This site on the flagellar protein FliL from Alphaproteobacteria poses a problem of mixed chemistry. Its helices expose greasy leucine, isoleucine, methionine and phenylalanine side chains, with acidic, basic and polar groups close by. A binder has to cover the hydrophobic surface without stranding those neighbours away from water. The structures and binding outcomes described here are all computed, and none has been measured.

Target sequence: MPLRLYPHGLCRKKKGEAAAAAPIYVELTPMTVPLLRDGYVSGSFHLRLNLAATDAEAKTEINRLMPRLEAAYLANLSDLSEQFIRPGESVDLDIIKMILQSTTDRLLGQGVANLLIVETSVRR

Starting binder, a 77-residue minibinder: HSEKELLKKYFKEMIEEMANNPKSLPKKYKTPSSVRKKIRMLRYLYKKLQIDDEEFKKNYKKVIKALEKILKKLESQ

Predicted starting complex, target first:
Amino acid sequence: MPLRLYPHGLCRKKKGEAAAAAPIYVELTPMTVPLLRDGYVSGSFHLRLNLAATDAEAKTEINRLMPRLEAAYLANLSDLSEQFIRPGESVDLDIIKMILQSTTDRLLGQGVANLLIVETSVRR
Amino acid sequence: HSEKELLKKYFKEMIEEMANNPKSLPKKYKTPSSVRKKIRMLRYLYKKLQIDDEEFKKNYKKVIKALEKILKKLESQ
């Protein structure tokens, strides 16, 4: 992590070692998203997510914002389920990761946590 | 900044990585179904995000052509 703290002249230093610290993992409650096709429920999408926090401050912020993070993940997955998730097909994890990481960064800031998809399944 | 702008950034990075590592694609996409799904998802995001970047558009076209070649090879088996 570079020593640059901000681009706008405000100096906020985090004095880190050259070697990266091990991430701190936070487990989210398992999620279930109903899959809709033309207004009908065609199945459900289940997923388990972790957040890899860069440090203890990040973990504290994750825990504080957990209800908002989970609600935002559910909302984004629900909005996209008709487009990206089809029963009988494998799930495109790269795309799901990209979407959920964008949500993560909006709520926490970039570089604070890495979203990890631990497990997924699609049921009819 | 905005969630859409973050998604544009990450989609550009994904496409650039795929374009720069074409030999990894046949190793990852081994069935016609997996290739068709990937093409469908990439085309959807390309249309949705409307990224106005000529280097990105070049990389995107390269990735789609590579995946289509893989698909045709798999379907001929």

The binder's first helix lies along the target from D94 to Q110, its second offers K28 to target D94, and its third faces target Q83, F84, I95 and the loop around S90. Below, residues numbered under 50 are the binder's, and those from 76 upward are the target's. Each design is made from, and compared with, the best one so far, called the baseline.

## Design 1: E13N

E13, in the first helix, has no lasting contact with the target. Changing it to asparagine is predicted to be harmless, but no gain, and the baseline stays. N13 makes no lasting contact either, which probably explains why removing the charge matters so little.

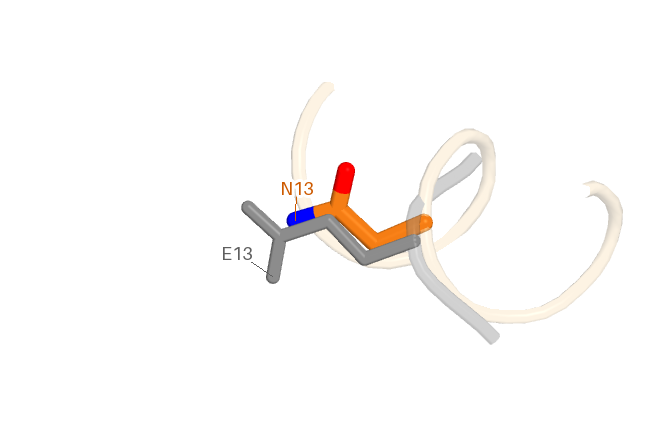
E13N, with the old side chain gray and the new one orange; target residues, blue in these close-ups, are too distant to be drawn here. Dashes in these pictures mark polar contacts in a single prediction; the text follows the consensus of the predictions, so the two can differ.

## Design 2: F11S

The binder's F11 rests against target M98. With serine there, the design is expected to be a weaker binder and is set aside. S11 still reaches M98, but a small polar side chain presumably covers methionine less well than a phenyl ring. Binder L45 also shifts from target F84 toward M98.

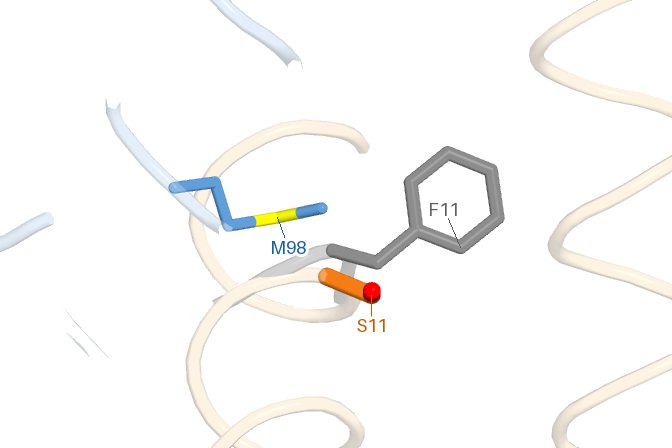
F11S beside target M98.

## Design 3: Y44W

Y44, in the third helix, lies against target Q83 and F84. Tryptophan is predicted to improve binding, and Y44W enters the baseline. W44 keeps both partners and extends to L80, so the broader ring probably covers more of this hydrophobic patch. Elsewhere, binder Y10 gains a hydrogen bond to Q110.

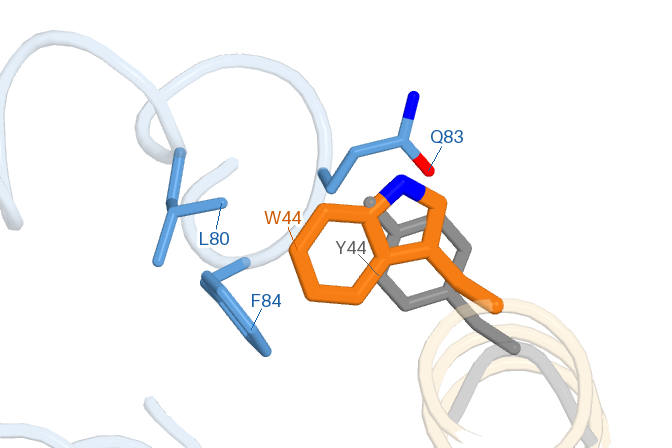
Y44W with target L80, Q83 and F84.

## Design 4: Y10H

Y10 lies across target M98, Q101 and S102 and hydrogen-bonds to D105 and Q110. The histidine version is inferior by the score and is dropped. H10 holds on to M98, S102 and the D105 bond but loses Q101 and Q110. The shorter ring seems unable to span everything that tyrosine does.

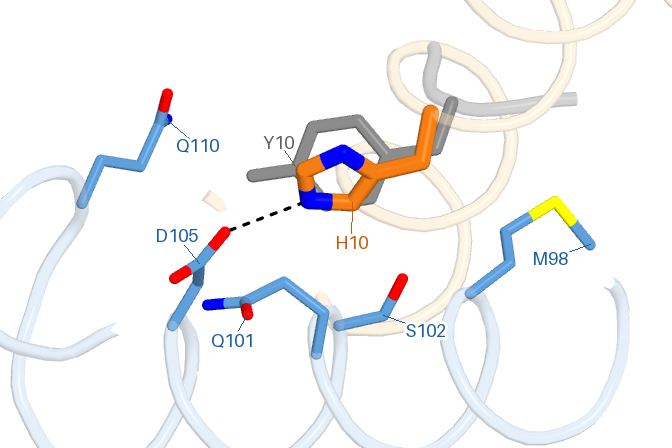
Y10H with target M98, Q101, S102, D105 and Q110.

## Design 5: E3N/L7Y/K37N

The binder's E3 forms a salt bridge with target R106 and hydrogen bonds with N76 and T103. L7 nestles against M98, I99 and S102, while K37 hydrogen-bonds to S90. Replacing all three makes the design far less likely to bind, by the model, and the baseline stands.

N3 only leans on R106, Y7 trades M98 and I99 for L80, and N37 merely grazes E89. Binder Y10 and F11 lose M98 too, suggesting a poorly seated first helix, although the blame cannot be divided among the mutations.

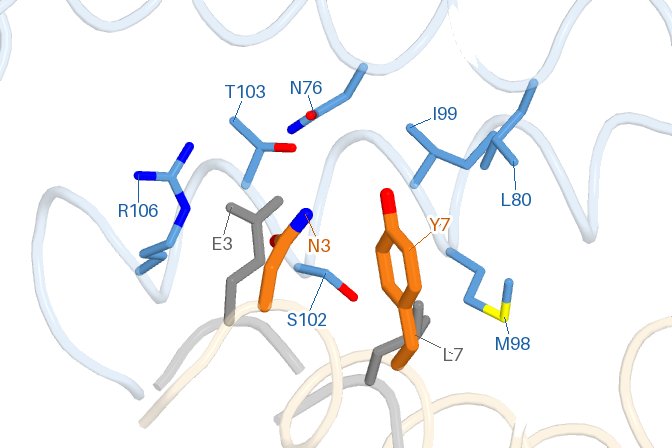
E3N and L7Y with target N76, L80, M98, I99, S102, T103 and R106.

## Design 6: Y10H/M14K/K28R

Y10H returns at the position spanning target M98 to Q110. It is joined by mutations of M14, which touches D94, I95 and M98, and K28, which pairs with D94. The combination is predicted to impair binding and is not kept.

K14 gains a salt bridge to D94 but gives up I95, R28 preserves the existing bridge, and H10 loses M98 and Q110. Since Y10H is unfavorable alone, this says little about the other two mutations, except that they do not rescue it.

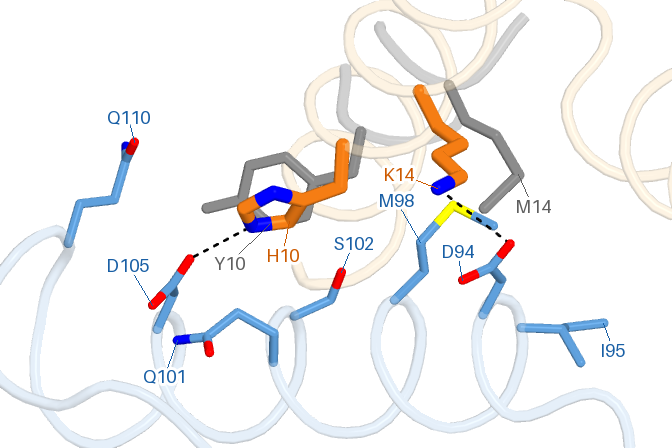
Y10H and M14K with target D94, I95, M98, Q101, S102, D105 and Q110.

## Design 7: R40K

The binder's R40 hydrogen-bonds to the backbone of target Q83, but sits near the likewise positive R86. Lysine here is predicted to be helpful and is carried forward. K40 lies against F84, and the close approach to R86 disappears. Binder K37 also gains a bond to the F84 backbone and a salt bridge with E89, while losing one hydrogen bond to S90. Relieved repulsion and this rearrangement may both contribute.

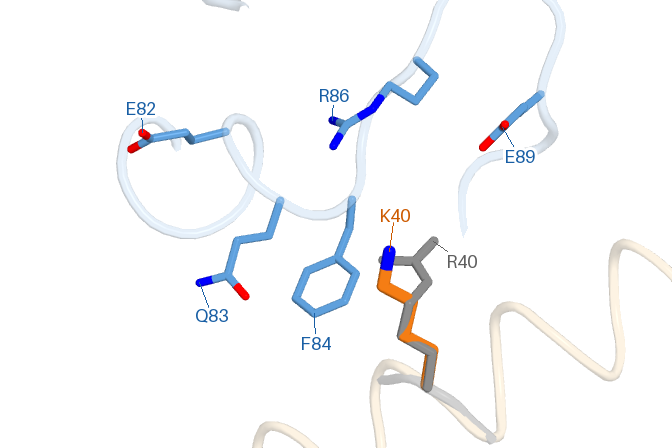
R40K with target E82, Q83, F84, R86 and E89.

## Design 8: L42E

L42, in the third helix, only brushes target I95. Glutamate leaves predicted binding about where it was, so leucine stays. E42 is just as marginal a contact, and its charge can probably remain in water at the edge of the interface.

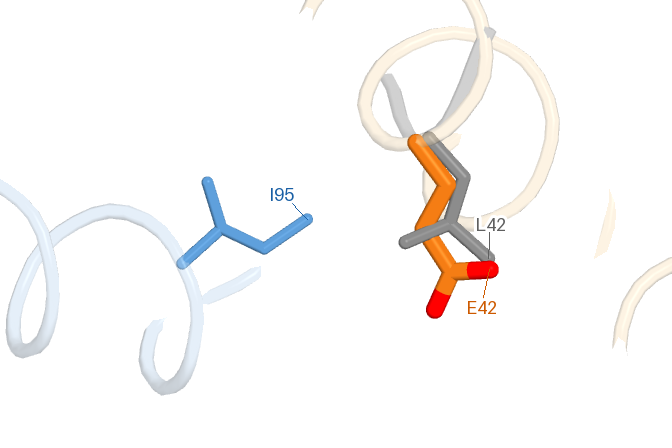
L42E beside target I95.

## Design 9: L45V

The binder's L45 leans on target I95. Shortening it to valine gives a design that is less likely to bind, by the model, and leucine is retained. V45 just skims I95 and M98. Reduced reach is a plausible cause, though valine is also less comfortable in a helix.

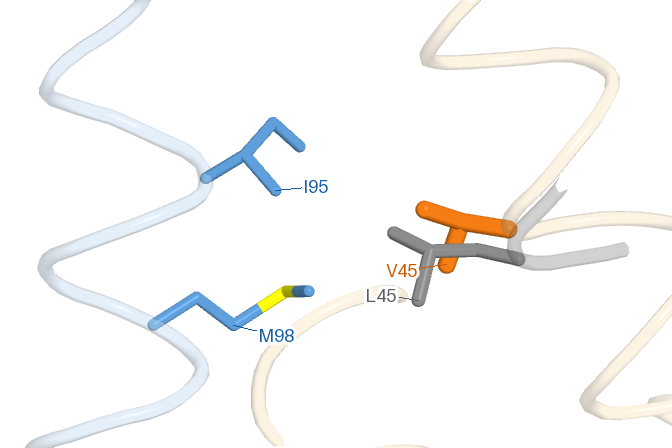
L45V with target I95 and M98.

## Design 10: E3R/L7Y/K28R

These mutations replace the binder's E3, partner of target N76, T103 and R106; L7, against M98, I99 and S102; and K28, paired with D94. The result is expected to be a much weaker binder and is discarded.

The model cannot place this binder reliably, so there are no new contacts to interpret. Arginine at position 3 could repel R106 and tyrosine could crowd position 7, but both ideas are conjecture.

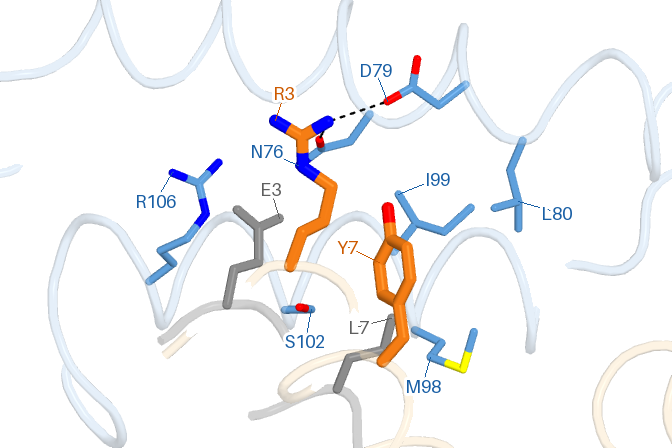
E3R and L7Y with target N76, D79, L80, M98, I99, S102 and R106.

## Design 11: L7K

Here the binder's L7 changes alone, at its seat on target M98, I99 and S102. Lysine is predicted to be harmful, leaving the baseline unchanged. K7 abandons those contacts and hydrogen-bonds to N76. Its charged tip apparently seeks a polar partner, and that bond does not repay the lost hydrophobic contact.

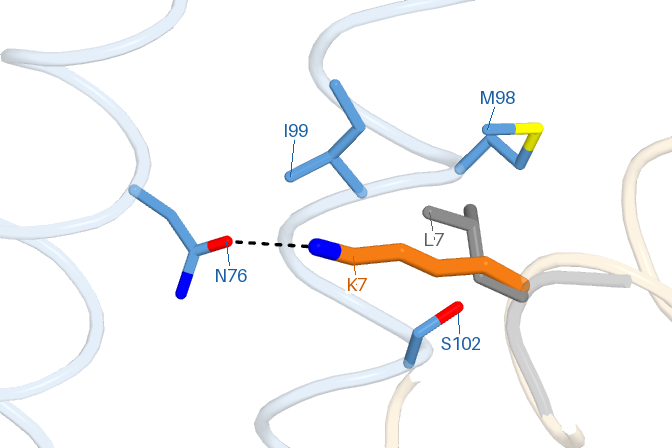
L7K with target N76, M98, I99 and S102.

## Design 12: M41Y

M41, in the third helix, sits among target L80, F84, D92 and I95. By the score, the tyrosine design is far inferior, and methionine stays. Y41 keeps all but L80, and binder K37 loses its bond to the F84 backbone. These changes seem modest for so large a penalty; perhaps a rigid ring cannot follow a surface that flexible methionine can.

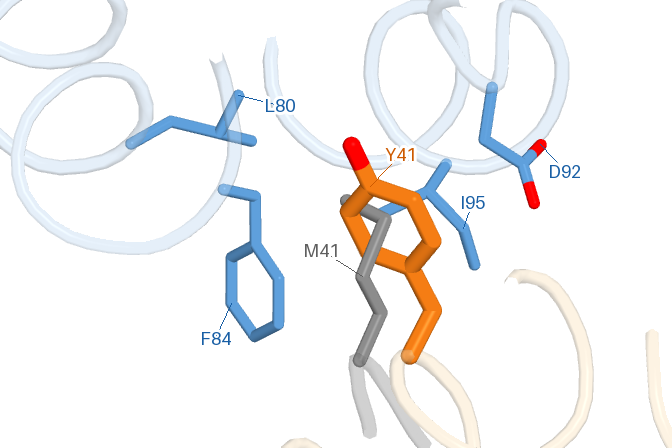
M41Y with target L80, F84, D92 and I95.

## Design 13: K38R

The binder's K38 forms salt bridges with target D92 and D94 and lies against I95. With arginine, the design is expected to be a stronger binder and becomes the baseline. R38 has the same partners, so the contacts alone do not explain the gain. Its broad guanidinium group may engage the aspartates with better geometry.

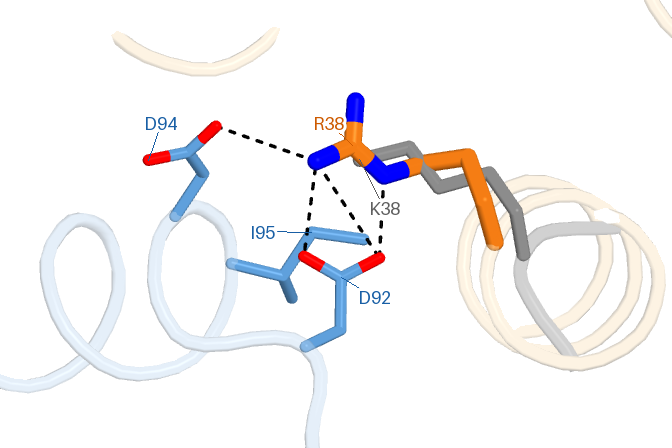
K38R with target D92, D94 and I95.

## Design 14: E13D/M14F/V35A

Of these binder residues, only M14 steadily touches the target, at D94, I95 and M98. Together the mutations are predicted to improve binding, and all three join the baseline.

F14 keeps the same partners, D13 and A35 make no lasting contact, and binder S33 and S34 gain hydrogen bonds to target S90. The phenyl ring may cover I95 and M98 better, or alanine may help settle the third helix, but no mutation can be credited separately.

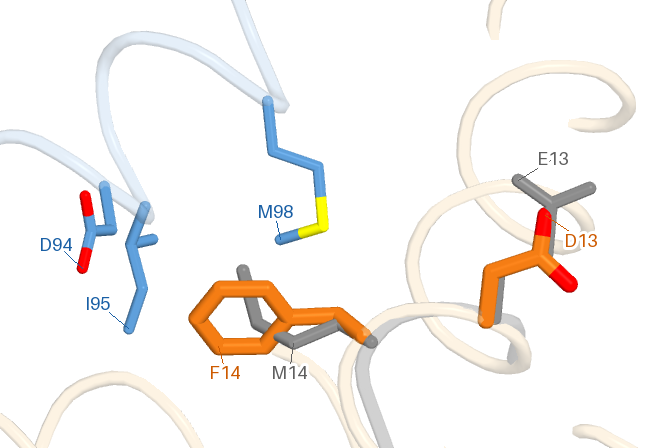
M14F and E13D with target D94, I95 and M98.

## Design 15: R38L

The binder's R38 bridges target D92 and D94 while touching I95. Leucine is predicted to impair binding, so arginine remains. L38 retains only I95, and a new hydrogen bond from binder Y29 to D92 does not make up the difference. With the lysine result, this suggests that the acidic pair needs a positive partner here.

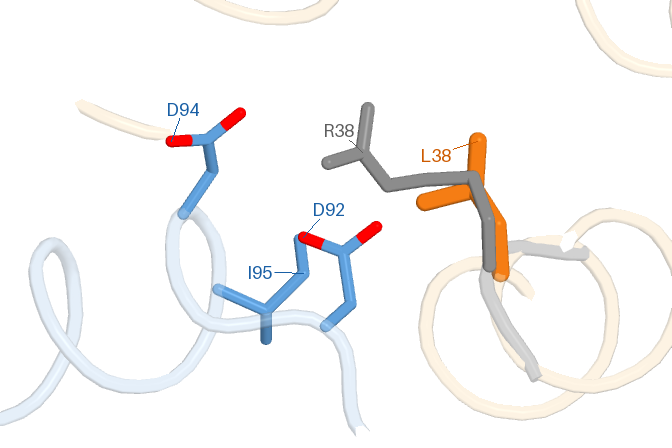
R38L with target D92, D94 and I95.

## Design 16: L6V/L7Y/K9I

In the first helix, L6 contacts target S102, D105, R106 and Q110, L7 covers M98, I99 and S102, and K9 grazes Q110. The triple mutant is much less likely to bind, by the model, and is not adopted.

V6 keeps only S102 and R106, Y7 keeps only I99, and I9 has no steady partner. Every design containing L7Y has fared very poorly, which makes it a suspect, but it has always had company.

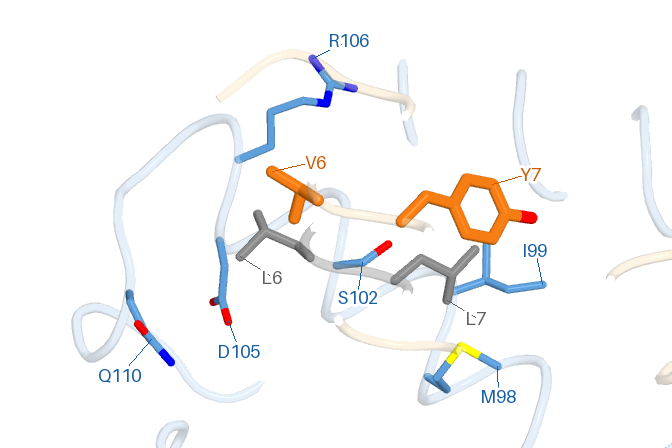
L6V and L7Y with target M98, I99, S102, D105, R106 and Q110.

## Design 17: F11W

The binder's F11, against target M98, now grows into tryptophan. This design is inferior by the score, and phenylalanine is kept. W11 still meets M98 but finds no further partner, while binder E3 loses S102 and T103. As serine is also unfavorable, the space seems to suit a ring of about phenylalanine's size.

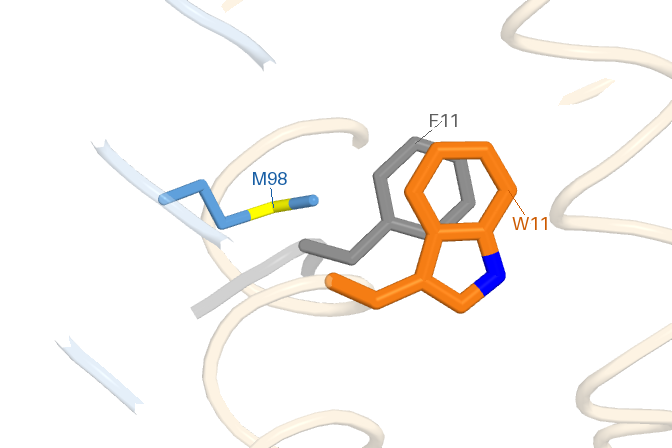
F11W beside target M98.

## Design 18: L6Y

The binder's L6 lies against target S102, D105, R106 and Q110. Tyrosine is predicted to be harmless, without improving on the baseline, which stays. Y6 retains D105 and R106, and binder K48 gains a salt bridge with D79. This polar rim probably has room for a ring. E3 again loses S102 and T103, so that loss need not be costly in itself.

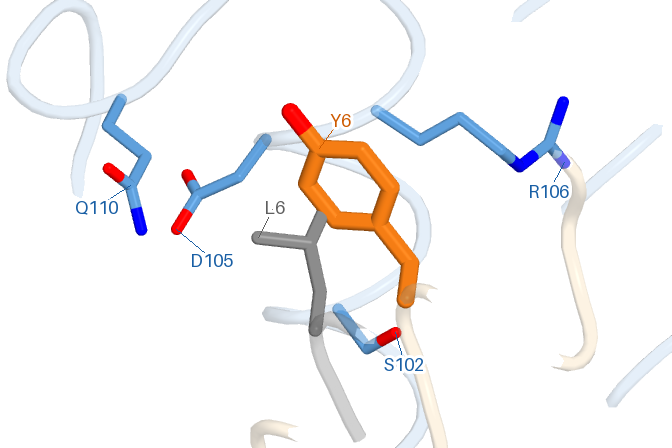
L6Y with target S102, D105, R106 and Q110.

## Design 19: L7F

Phenylalanine replaces the binder's L7 against target M98, I99 and S102. The mutation is predicted to be very harmful and is rejected. F7 keeps M98 and I99 but loses S102, and E3 slips from S102 and T103. Hydrophobicity alone appears insufficient here: the ring probably does not fit where leucine does, consistent with the L7Y designs.

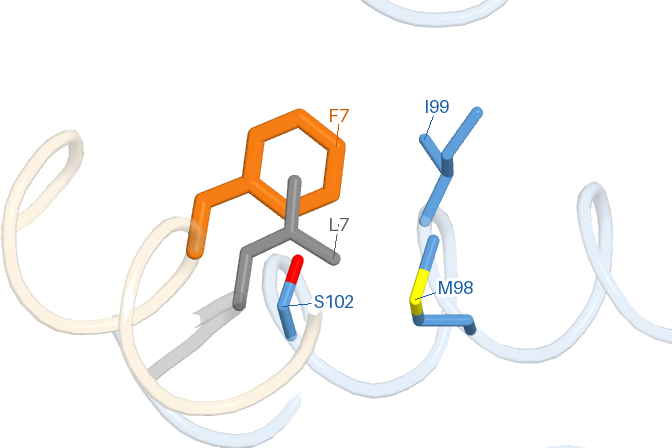
L7F with target M98, I99 and S102.

## What this target wants

The best design overall is design 14, which carries E13D/M14F/V35A/K38R/R40K/Y44W. It has a confidently modelled interface and is expected to be a much stronger binder than the start.

Final sequence: HSEKELLKKYFKDFIEEMANNPKSLPKKYKTPSSARKRIKMLRWLYKKLQIDDEEFKKNYKKVIKALEKILKKLESQ

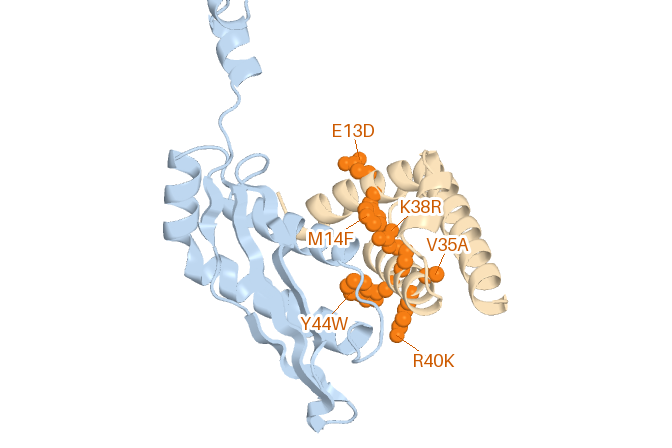
The final complex, with the target pale blue, the binder pale orange and side chains that differ from the start as orange spheres.

The predictions favor closely fitted hydrophobic side chains over target I95, M98 and I99: leucine at binder position 7, phenylalanine at 11, flexible methionine at 41 and leucine rather than valine at 45. Phenylalanine at 14 suits this surface too, though it is supported only in combination. Extra bulk is rewarded at 44, where tryptophan covers target L80, Q83 and F84.

Around that core, they favor tyrosine at 10 to reach target D105 and Q110, arginine at 38 for D92 and D94, and lysine rather than arginine at 40, near R86. Binder E3, K28 and K37 pair with target R106, D94 and E89, although none is tested alone. Positions 6, 13 and 42 tolerate the single changes tried.

The changes to avoid, by these predictions, are an aromatic ring or lysine at 7, tyrosine at 41, histidine at 10, a much smaller or larger residue at 11, and loss of the positive charge at 38.